# Fitting a minibinder to a CNA_B domain protein

How does a small protein hold on to a surface that mixes greasy side chains, exposed strand backbone and positive charges? Each calls for a different partner, and any polar group buried along the way needs a replacement for the water it loses. That is the problem posed by this site on a CNA_B domain containing protein from Flavobacteriaceae.

Target sequence: MKYYSKLLLFACLFFVSNSYSQLKGKCVDEFGNGIPYVNISIKGTSIGTVSTMKGLFSFENSLLKENDSLIFSHLNFEKKIIKNQLELNPIQLISKIESLEEVMVSNEKRRFKEKIVGSKTETKMILVNFLSESLGTEIGKKIEVKKNKTYDIKNVKFNIAELGYKSATFRVNFYTIKDDQIDFVKINEVDNIVEISETGLVKIDVSNQYLSFENDFIVSIECIHLENDVNIEEENKRIRFSSKLFSGPFIWRNNVDVEWNERRAKYNVGIGIHLKVEEYSK

Starting minibinder: GTIESLIELAEDILNGKPDDDPGIFFPKNNQDKIFKEFLKEKGKDDPEAKKAEKVVSKILKKLKAEGKVTEETYKKALREIIEKLKELLK

Here is the predicted structure of the unmutated complex.
Amino acid sequence: MKYYSKLLLFACLFFVSNSYSQLKGKCVDEFGNGIPYVNISIKGTSIGTVSTMKGLFSFENSLLKENDSLIFSHLNFEKKIIKNQLELNPIQLISKIESLEEVMVSNEKRRFKEKIVGSKTETKMILVNFLSESLGTEIGKKIEVKKNKTYDIKNVKFNIAELGYKSATFRVNFYTIKDDQIDFVKINEVDNIVEISETGLVKIDVSNQYLSFENDFIVSIECIHLENDVNIEEENKRIRFSSKLFSGPFIWRNNVDVEWNERRAKYNVGIGIHLKVEEYSK
Amino acid sequence: GTIESLIELAEDILNGKPDDDPGIFFPKNNQDKIFKEFLKEKGKDDPEAKKAEKVVSKILKKLKAEGKVTEETYKKALREIIEKLKELLK
């Protein structure tokens, strides 16, 4: 028995050494500044990550093959595709040329109804989860807009039921639906980012972004950064959200460069995201 | 309908569904409350929900009355729930 214990320790050290090999890089703009929270994916796969606040990113070398292409995506930058053998430290992204959109403030008072839409729940009885440390994975929820109505979004809320990290950072994304396809539409000028370090209800005020929808849309929660806690065992590294029966579909994707997945079940679970909206008649 | 949806829920809880990431997670404690929440969400005027409530409640009360609930005794109760609900469809 003692002989086998020493062999197992030796084998564990060997595998641990192989696990630490990483390919590192940095996303920068035209001025050399790091670009926060760029989505980086391996073309044709579900494998991806997200750059840090300073633009740093990494992949485990065993995940990258010599001829793989990497896709760099960010709301404010032109998409860039490069082959793995190119130098990634740094990789420069080019800003999109944007016209400054004027915010039209109307003095006309319009009547509206204040509503909660989506799924309001803080239950711990049925949950949806992130189990891996893969950054860039998002869980979405379809929000139906009533015929001949406009929804002006004021805030987004969701409940963290379990948090197996010291902290987690999320990006809340909004997508329009066009001909049954989800299109990412640039409606806001900055990302909607929240960092959380405890369980409970999360609220993100988006009223200053003037998000307005006349048709059904998707709201999603994307995991973009995780901070480990040395006191939390590997088996407990997970994030779980409250969810609700009969509020689906449950939709997700592993990175921005793959199609959305949908779980269909007759009990039709949906992630517990709800929105405060002002409902206007068209 | 309602009974078929409840059967699918019970089967997914029984089978430990799933290892998907992201996925749906059914906590092992308080799982009788999931059935109560299901029946509440289907509404008070659903006659299938009323029939299903009688079946589920009877079996879960029997389980709790038999002593400490274990994973094995709960799985046995889930199989009985599924069987009785399928009988309601015949």

All structures here are computed, so every binding effect is a prediction, not a measurement. Each step mutates the parent, the best design so far. The binder has 90 residues, and any residue numbered higher belongs to the target.

## 1. E8Y+D20M

The binder's Glu8, in helix 1, hydrogen-bonds to the target's Lys266 backbone, and loop residue Asp20 forms a salt bridge with Arg263. Would you expect E8Y+D20M to loosen the binder's hold?

Yes, the predicted hold loosens. Tyr8 keeps the same neighbors without the hydrogen bond, and Met20 only grazes Asn129. Losing these polar links is the likely cost.

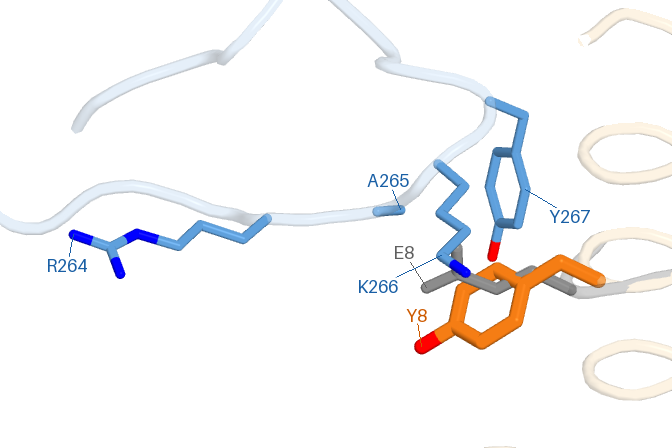
E8Y beside target Ala265, Lys266 and Tyr267, with the old side chain gray, the new one orange and target residues blue. Dashes in these pictures mark polar contacts in a single prediction; the text counts only contacts that most of the models share.

## 2. P18H+G23V

In the binder's loop, Pro18 brushes Arg263 and Gly23 pairs backbones with Asn129. Is P18H+G23V likely to strengthen binding?

No, it is predicted to weaken it greatly. His18 skims Tyr267, while Val23 keeps the pairing and presses against Val128, Phe250 and Ala265. Asp21 replaces Asp20 as Arg263's partner, suggesting an unfavorable shift of the loop.

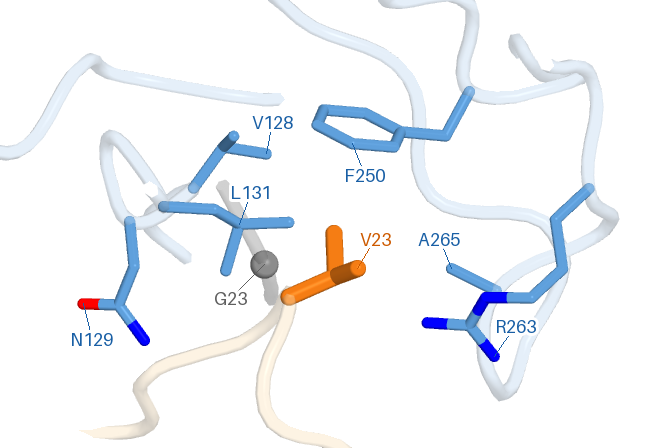
G23V among target Val128, Asn129, Phe250 and Ala265.

## 3. S5A+F25S+Q31S

Ser5 in helix 1 rests on Lys266. In the loop, Phe25 pairs backbones with Leu127 and lies against Leu127 and Arg240, while Gln31 has no lasting contact. Is S5A+F25S+Q31S enhancing, neutral or detrimental to predicted affinity?

Enhancing, and this becomes the parent. Ser25 keeps the pairing and hydrogen-bonds to Asn129 and Arg240, Ala5 stays on Lys266, and Ser31 grazes Met125. A hydroxyl may suit the polar neighbors of position 25 better than a ring, though no mutation can be credited alone.

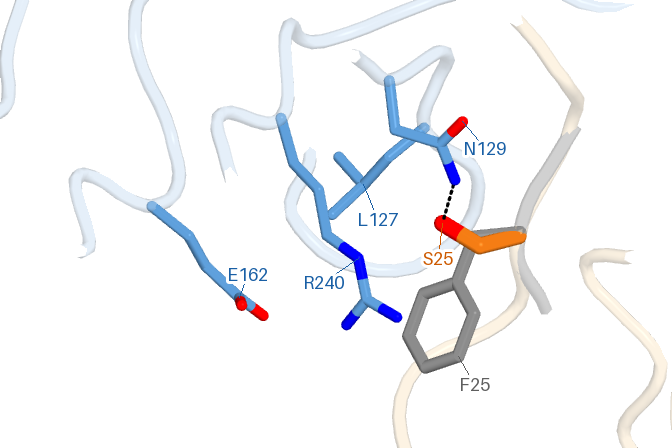
F25S beside target Leu127, Asn129 and Arg240.

## 4. D21K+K68E

Loop residue Asp21 hydrogen-bonds to the target's Leu131 and Ser132, while Lys68, in another loop, is off the interface. Is it true that D21K+K68E would impair recognition?

Not true; modeled recognition improves, and both mutations carry forward. Lys21 lies along Arg263 and Ala265, Pro22 leaves Phe130 and Thr137 for Arg263, and Leu9 reaches Leu245. Glu68 makes no steady contact. Since lysine and arginine are both positive, a reseated loop is a likelier explanation than attraction between them.

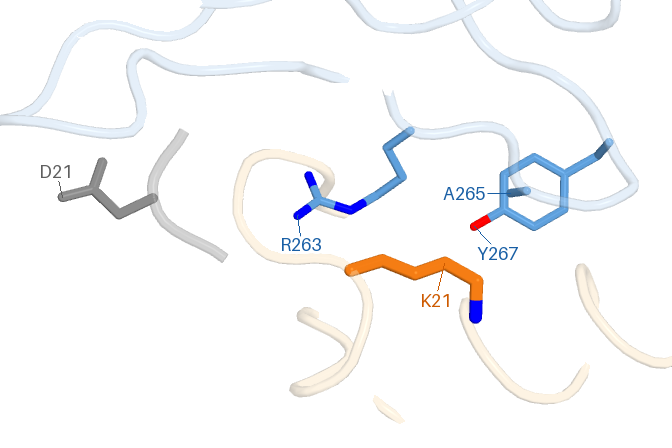
D21K near target Arg263, Ala265 and Tyr267, with the old binder overlaid on the new pose.

## 5. D20E+V69I

Asp20 now only brushes Arg263, and loop residue Val69 is off the interface. Would you expect D20E+V69I to loosen the hold?

Yes, the computed hold loosens. Neither new residue engages the target, but Lys21 moves to Leu131 and Pro22 loses its backbone hydrogen bond to Arg263. This partial reversal of the loop's reseating may explain the decline.

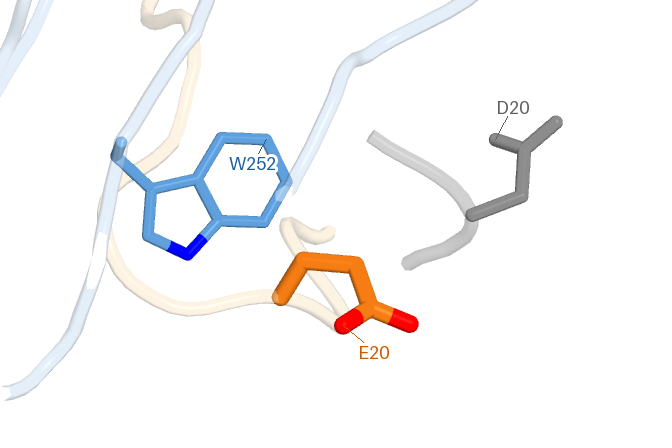
D20E near target Trp252, with the old binder overlaid on the new pose.

## 6. P27L+L39K+K76E

Loop residue Pro27 sits against the target's Met125 and Leu127. Leu39 in helix 2 and Lys76 in helix 4 have no regular target partners. Is P27L+L39K+K76E likely to strengthen binding?

No, predicted binding is far weaker. The variant cannot be placed reliably, so contacts offer no explanation. Removing proline may slacken the loop, and a charge at position 39 may disturb the fold.

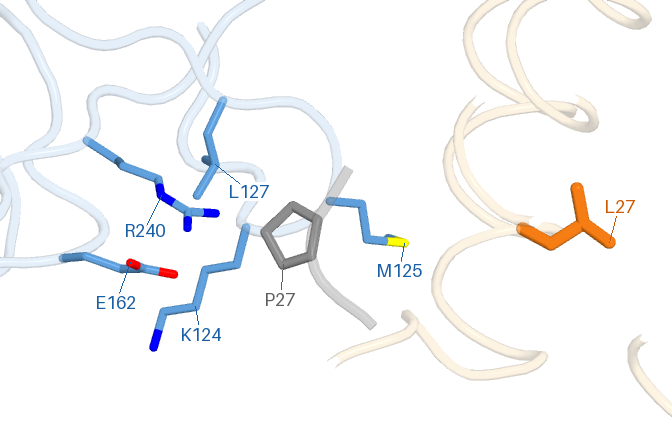
P27L overlaid on the parent's pose, beside target Met125 and Leu127.

## 7. D20E+F35R+Y74N

Asp20 lightly touches Arg263, while Phe35 in helix 2 and Tyr74 in helix 4 lack steady target contacts. How would you classify D20E+F35R+Y74N: enhancing, neutral or detrimental?

Strongly detrimental to predicted affinity. Glu20 gains a salt bridge with Arg263, but Lys21 leaves that arginine and Pro22 loses its bond to it. Arg35 and Asn74 stay off the target, so replacing the aromatics may instead damage the binder's core.

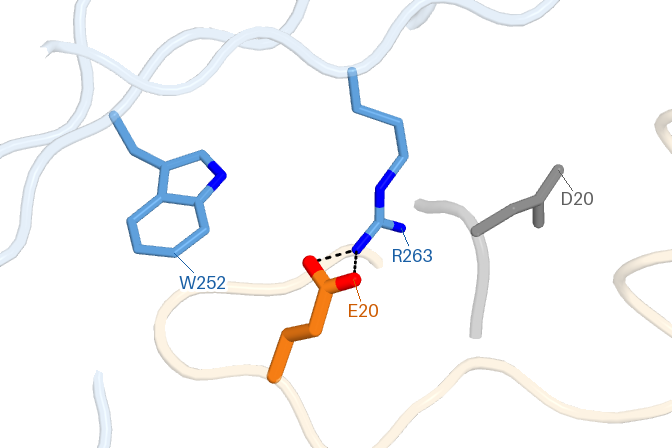
D20E near target Trp252 and Arg263, with the old binder overlaid on the new pose.

## 8. A10S+D20E+P27L

Ala10 in helix 1 is off the interface, Asp20 grazes Arg263, and Pro27 meets Met125 and Leu127. Suppose someone claims that A10S+D20E+P27L would impair recognition. True?

True, modeled recognition is severely impaired, and no dependable bound arrangement emerges. P27L is shared with step 6, which makes it a suspect, although it is never tested alone.

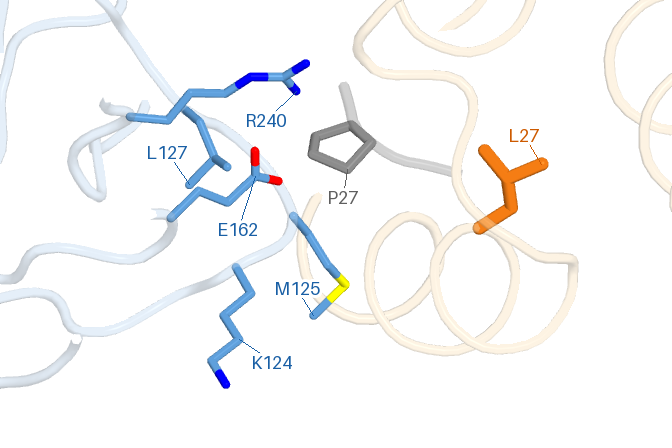
P27L overlaid on the parent's pose, near target Lys124, Met125 and Leu127.

## 9. K21N+S25Y+E66L

Lys21 lies on Arg263 and Ala265, Ser25 hydrogen-bonds to Arg240, and Glu66 in helix 3 has no target partner. Would you expect K21N+S25Y+E66L to loosen the hold?

Yes, it loosens in the prediction. Asn21 bonds to the Leu131 and Ser132 backbone, while Tyr25 keeps the Leu127 pairing but loses the Arg240 hydrogen bond. Both resemble the starting residues, plausibly undoing earlier gains. Leu66 stays uninvolved.

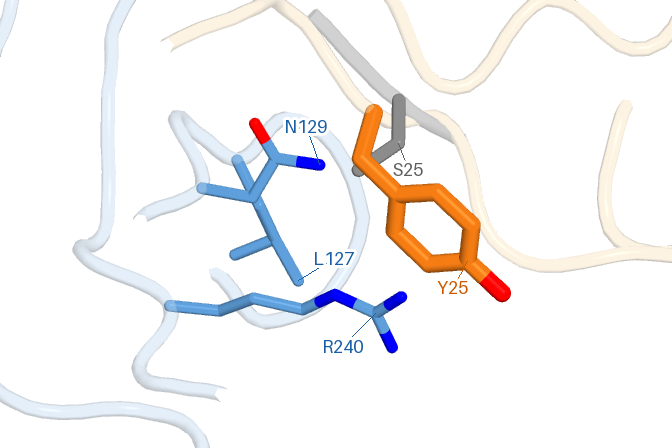
S25Y beside target Leu127, Asn129 and Arg240.

## 10. E4D+E8Q+K21T

In helix 1, Glu4 skims Lys266 and Glu8 bonds to its backbone, while the loop's Lys21 contacts Arg263 and Ala265. Is E4D+E8Q+K21T likely to strengthen binding?

No, computed binding weakens sharply. Asp4 and Gln8 preserve the old contacts, but Thr21 turns to Leu131, Pro22 leaves Arg263, and Leu9 loses Leu245. The loop's shift seems a likely cause, though losing Glu8's charge could also matter.

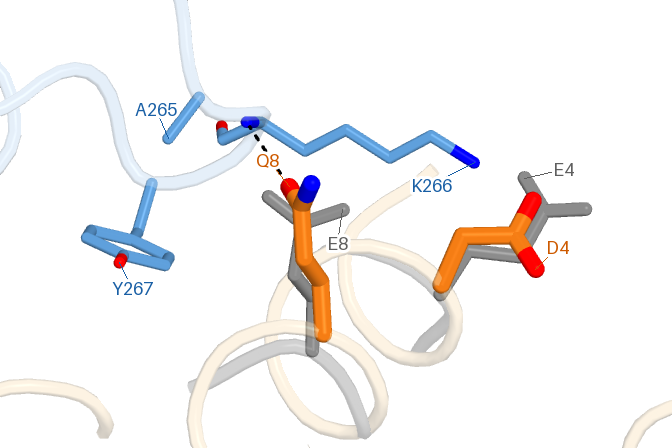
E8Q and E4D beside target Ala265, Lys266 and Tyr267.

## 11. L9H+D20V+F26Y

Leu9 in helix 1 touches Leu245 and Tyr267. In the loop, Asp20 brushes Arg263 and Phe26 nestles against Ile126 and Tyr267. Is L9H+D20V+F26Y enhancing, neutral or detrimental?

Highly detrimental to predicted affinity, with no trustworthy placement to inspect. Histidine and tyrosine would bring polar groups into a greasy patch, perhaps without partners to repay their burial.

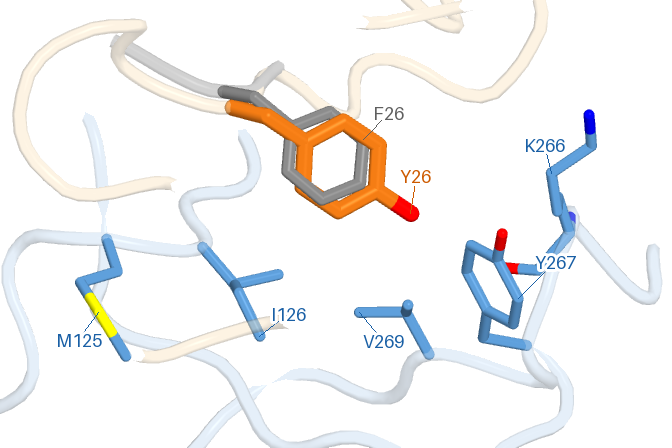
F26Y among target Ile126, Tyr267 and Val269.

## 12. D20E+T73K

Asp20 has only slight contact with Arg263, and Thr73 in helix 4 is off the interface. Is it true that D20E+T73K would impair recognition?

True, predicted recognition suffers. Glu20 forms a salt bridge with Arg263 and Lys73 stays clear, but Lys21 shifts to Leu131 and Leu9 loses Leu245. Every D20E variant that can be placed displaces Lys21, and the bridge apparently does not compensate.

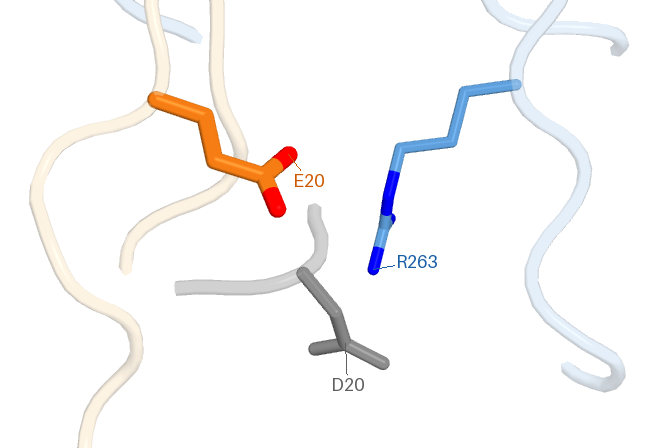
D20E beside target Arg263, with the old binder overlaid on the new pose.

## 13. E4W+A5D+P22Y

Glu4 grazes the target's Lys266, Ala5 rests on it, and Pro22 lies against Arg263, bonding through its backbone. Would you expect E4W+A5D+P22Y to loosen the hold?

Yes, the modeled hold loosens greatly. Tyr22 reaches Phe250 and Ala265 and hydrogen-bonds to Arg263, but Trp4 and Asp5 lose touch with the target, and Glu8 loses its Lys266 bond. Helix 1 appears to slip, outweighing the tyrosine's new contacts.

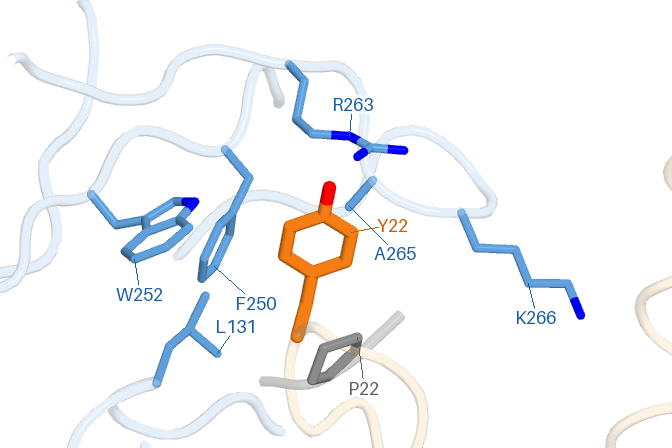
P22Y among target Phe250, Arg263 and Ala265.

## 14. E8D+F26W

Glu8 bonds to the Lys266 backbone, and Phe26 fits against Ile126 and Tyr267. Is E8D+F26W likely to strengthen binding?

No, predicted binding falls steeply, and the binder's position becomes uncertain. Both mutations preserve chemical class, so size may be the issue: aspartate could be too short, or tryptophan too bulky.

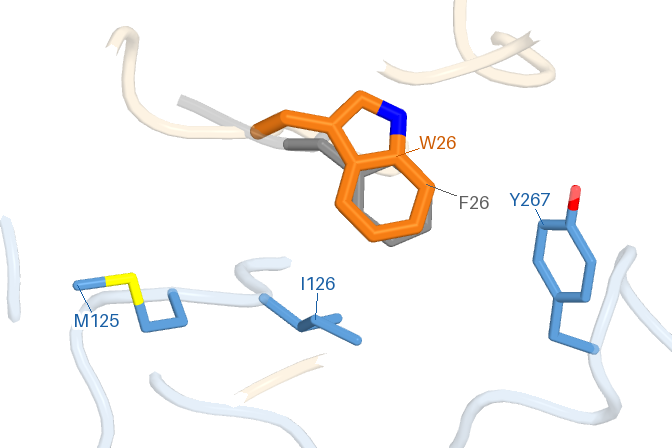
F26W beside target Met125, Ile126 and Tyr267.

## 15. P22A+I34P+F38Y

Pro22 engages Arg263. In helix 2, Ile34 covers Met125 and Ile126, and Phe38 meets Leu245 and Phe246. Would you class P22A+I34P+F38Y as enhancing, neutral or detrimental?

Severely detrimental to computed affinity. Ala22 moves to Ile139 and Trp252, Lys21 leaves Arg263, Pro34 retains only Ile126, and Tyr38 adds Tyr267. Glu8 and Asp12 gain salt bridges with Arg263, but a displaced loop and a proline within a helix probably cost more.

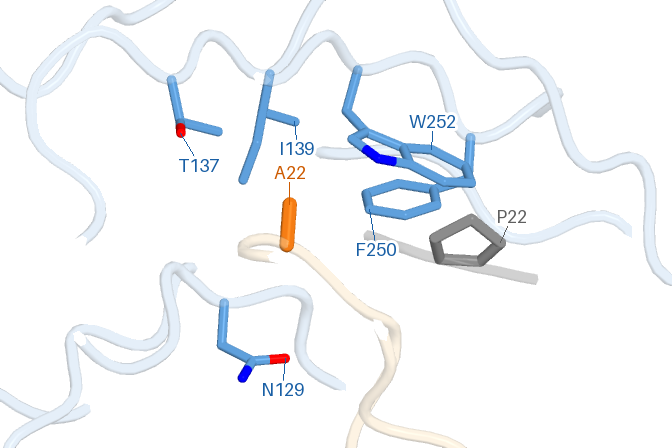
P22A near target Ile139 and Trp252, with the old binder overlaid on the new pose.

## 16. A5E+K21N+N29I

Ala5 touches Lys266, Lys21 lies along Arg263 and Ala265, and loop residue Asn29 meets Met125. True or not: would A5E+K21N+N29I impair recognition?

True, predicted recognition is badly impaired. Glu5 and Ile29 make no lasting contact, and Asn21 moves to Leu131. Glu8 trades its bond to the Lys266 backbone for a salt bridge, and Leu9 loses Leu245, suggesting that both helix 1 and the loop are unseated.

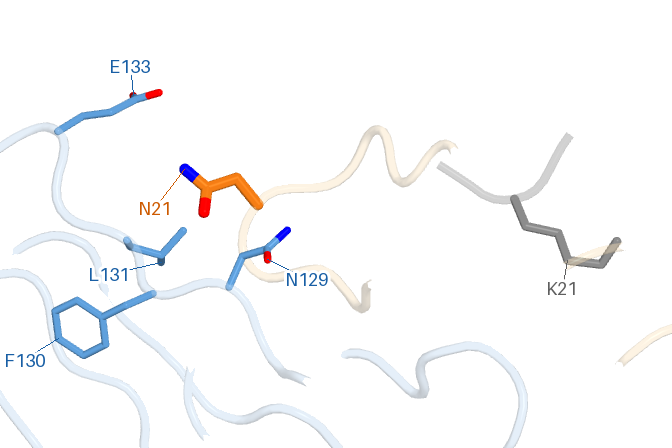
K21N near target Phe130 and Leu131, with the old binder overlaid on the new pose.

## What does this target want from a binder?

The best design comes from step 4 and carries S5A+D21K+F25S+Q31S+K68E. It is predicted to be far better than the start, with a confidently modeled interface.

Final sequence: GTIEALIELAEDILNGKPDDKPGISFPKNNSDKIFKEFLKEKGKDDPEAKKAEKVVSKILKKLKAEGEVTEETYKKALREIIEKLKELLK

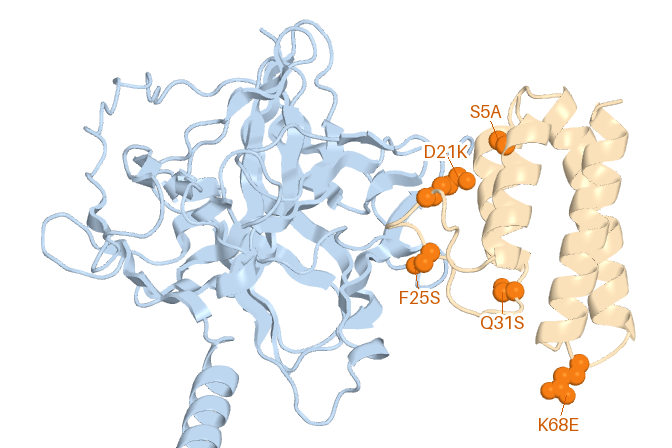
The final complex, with the target pale blue, the binder pale orange and side chains that differ from the start as orange spheres.

The predictions favor a loop whose Gly23 and Ser25 pair backbones with the target's Asn129 and Leu127. They prefer a small hydroxyl side chain at position 25, facing Arg240, with Lys21 and Pro22 seated against Arg263. In helix 1, they favor a small Ala5 beside Lys266 and a Glu8 long enough to reach its backbone, while Asp12 hydrogen-bonds to Tyr267.

Nonpolar side chains carry much of the remaining modeled interface. The binder's Leu9 and Phe26 meet Tyr267, Ile24 meets Val269, Pro27 and Ile34 cover Met125, and Phe38 lies on Leu245 and Phe246.

Because the mutations come in groups, what to avoid is an inference. The predictions disfavor bulk at positions 23 and 25, acids at 5, polar or larger replacements at 9 and 26, loss of Pro22 or Pro27, and changes that threaten the helices or core. Above all, they do not reward a new salt bridge or extra packing when the loop or helix 1 is pulled out of place.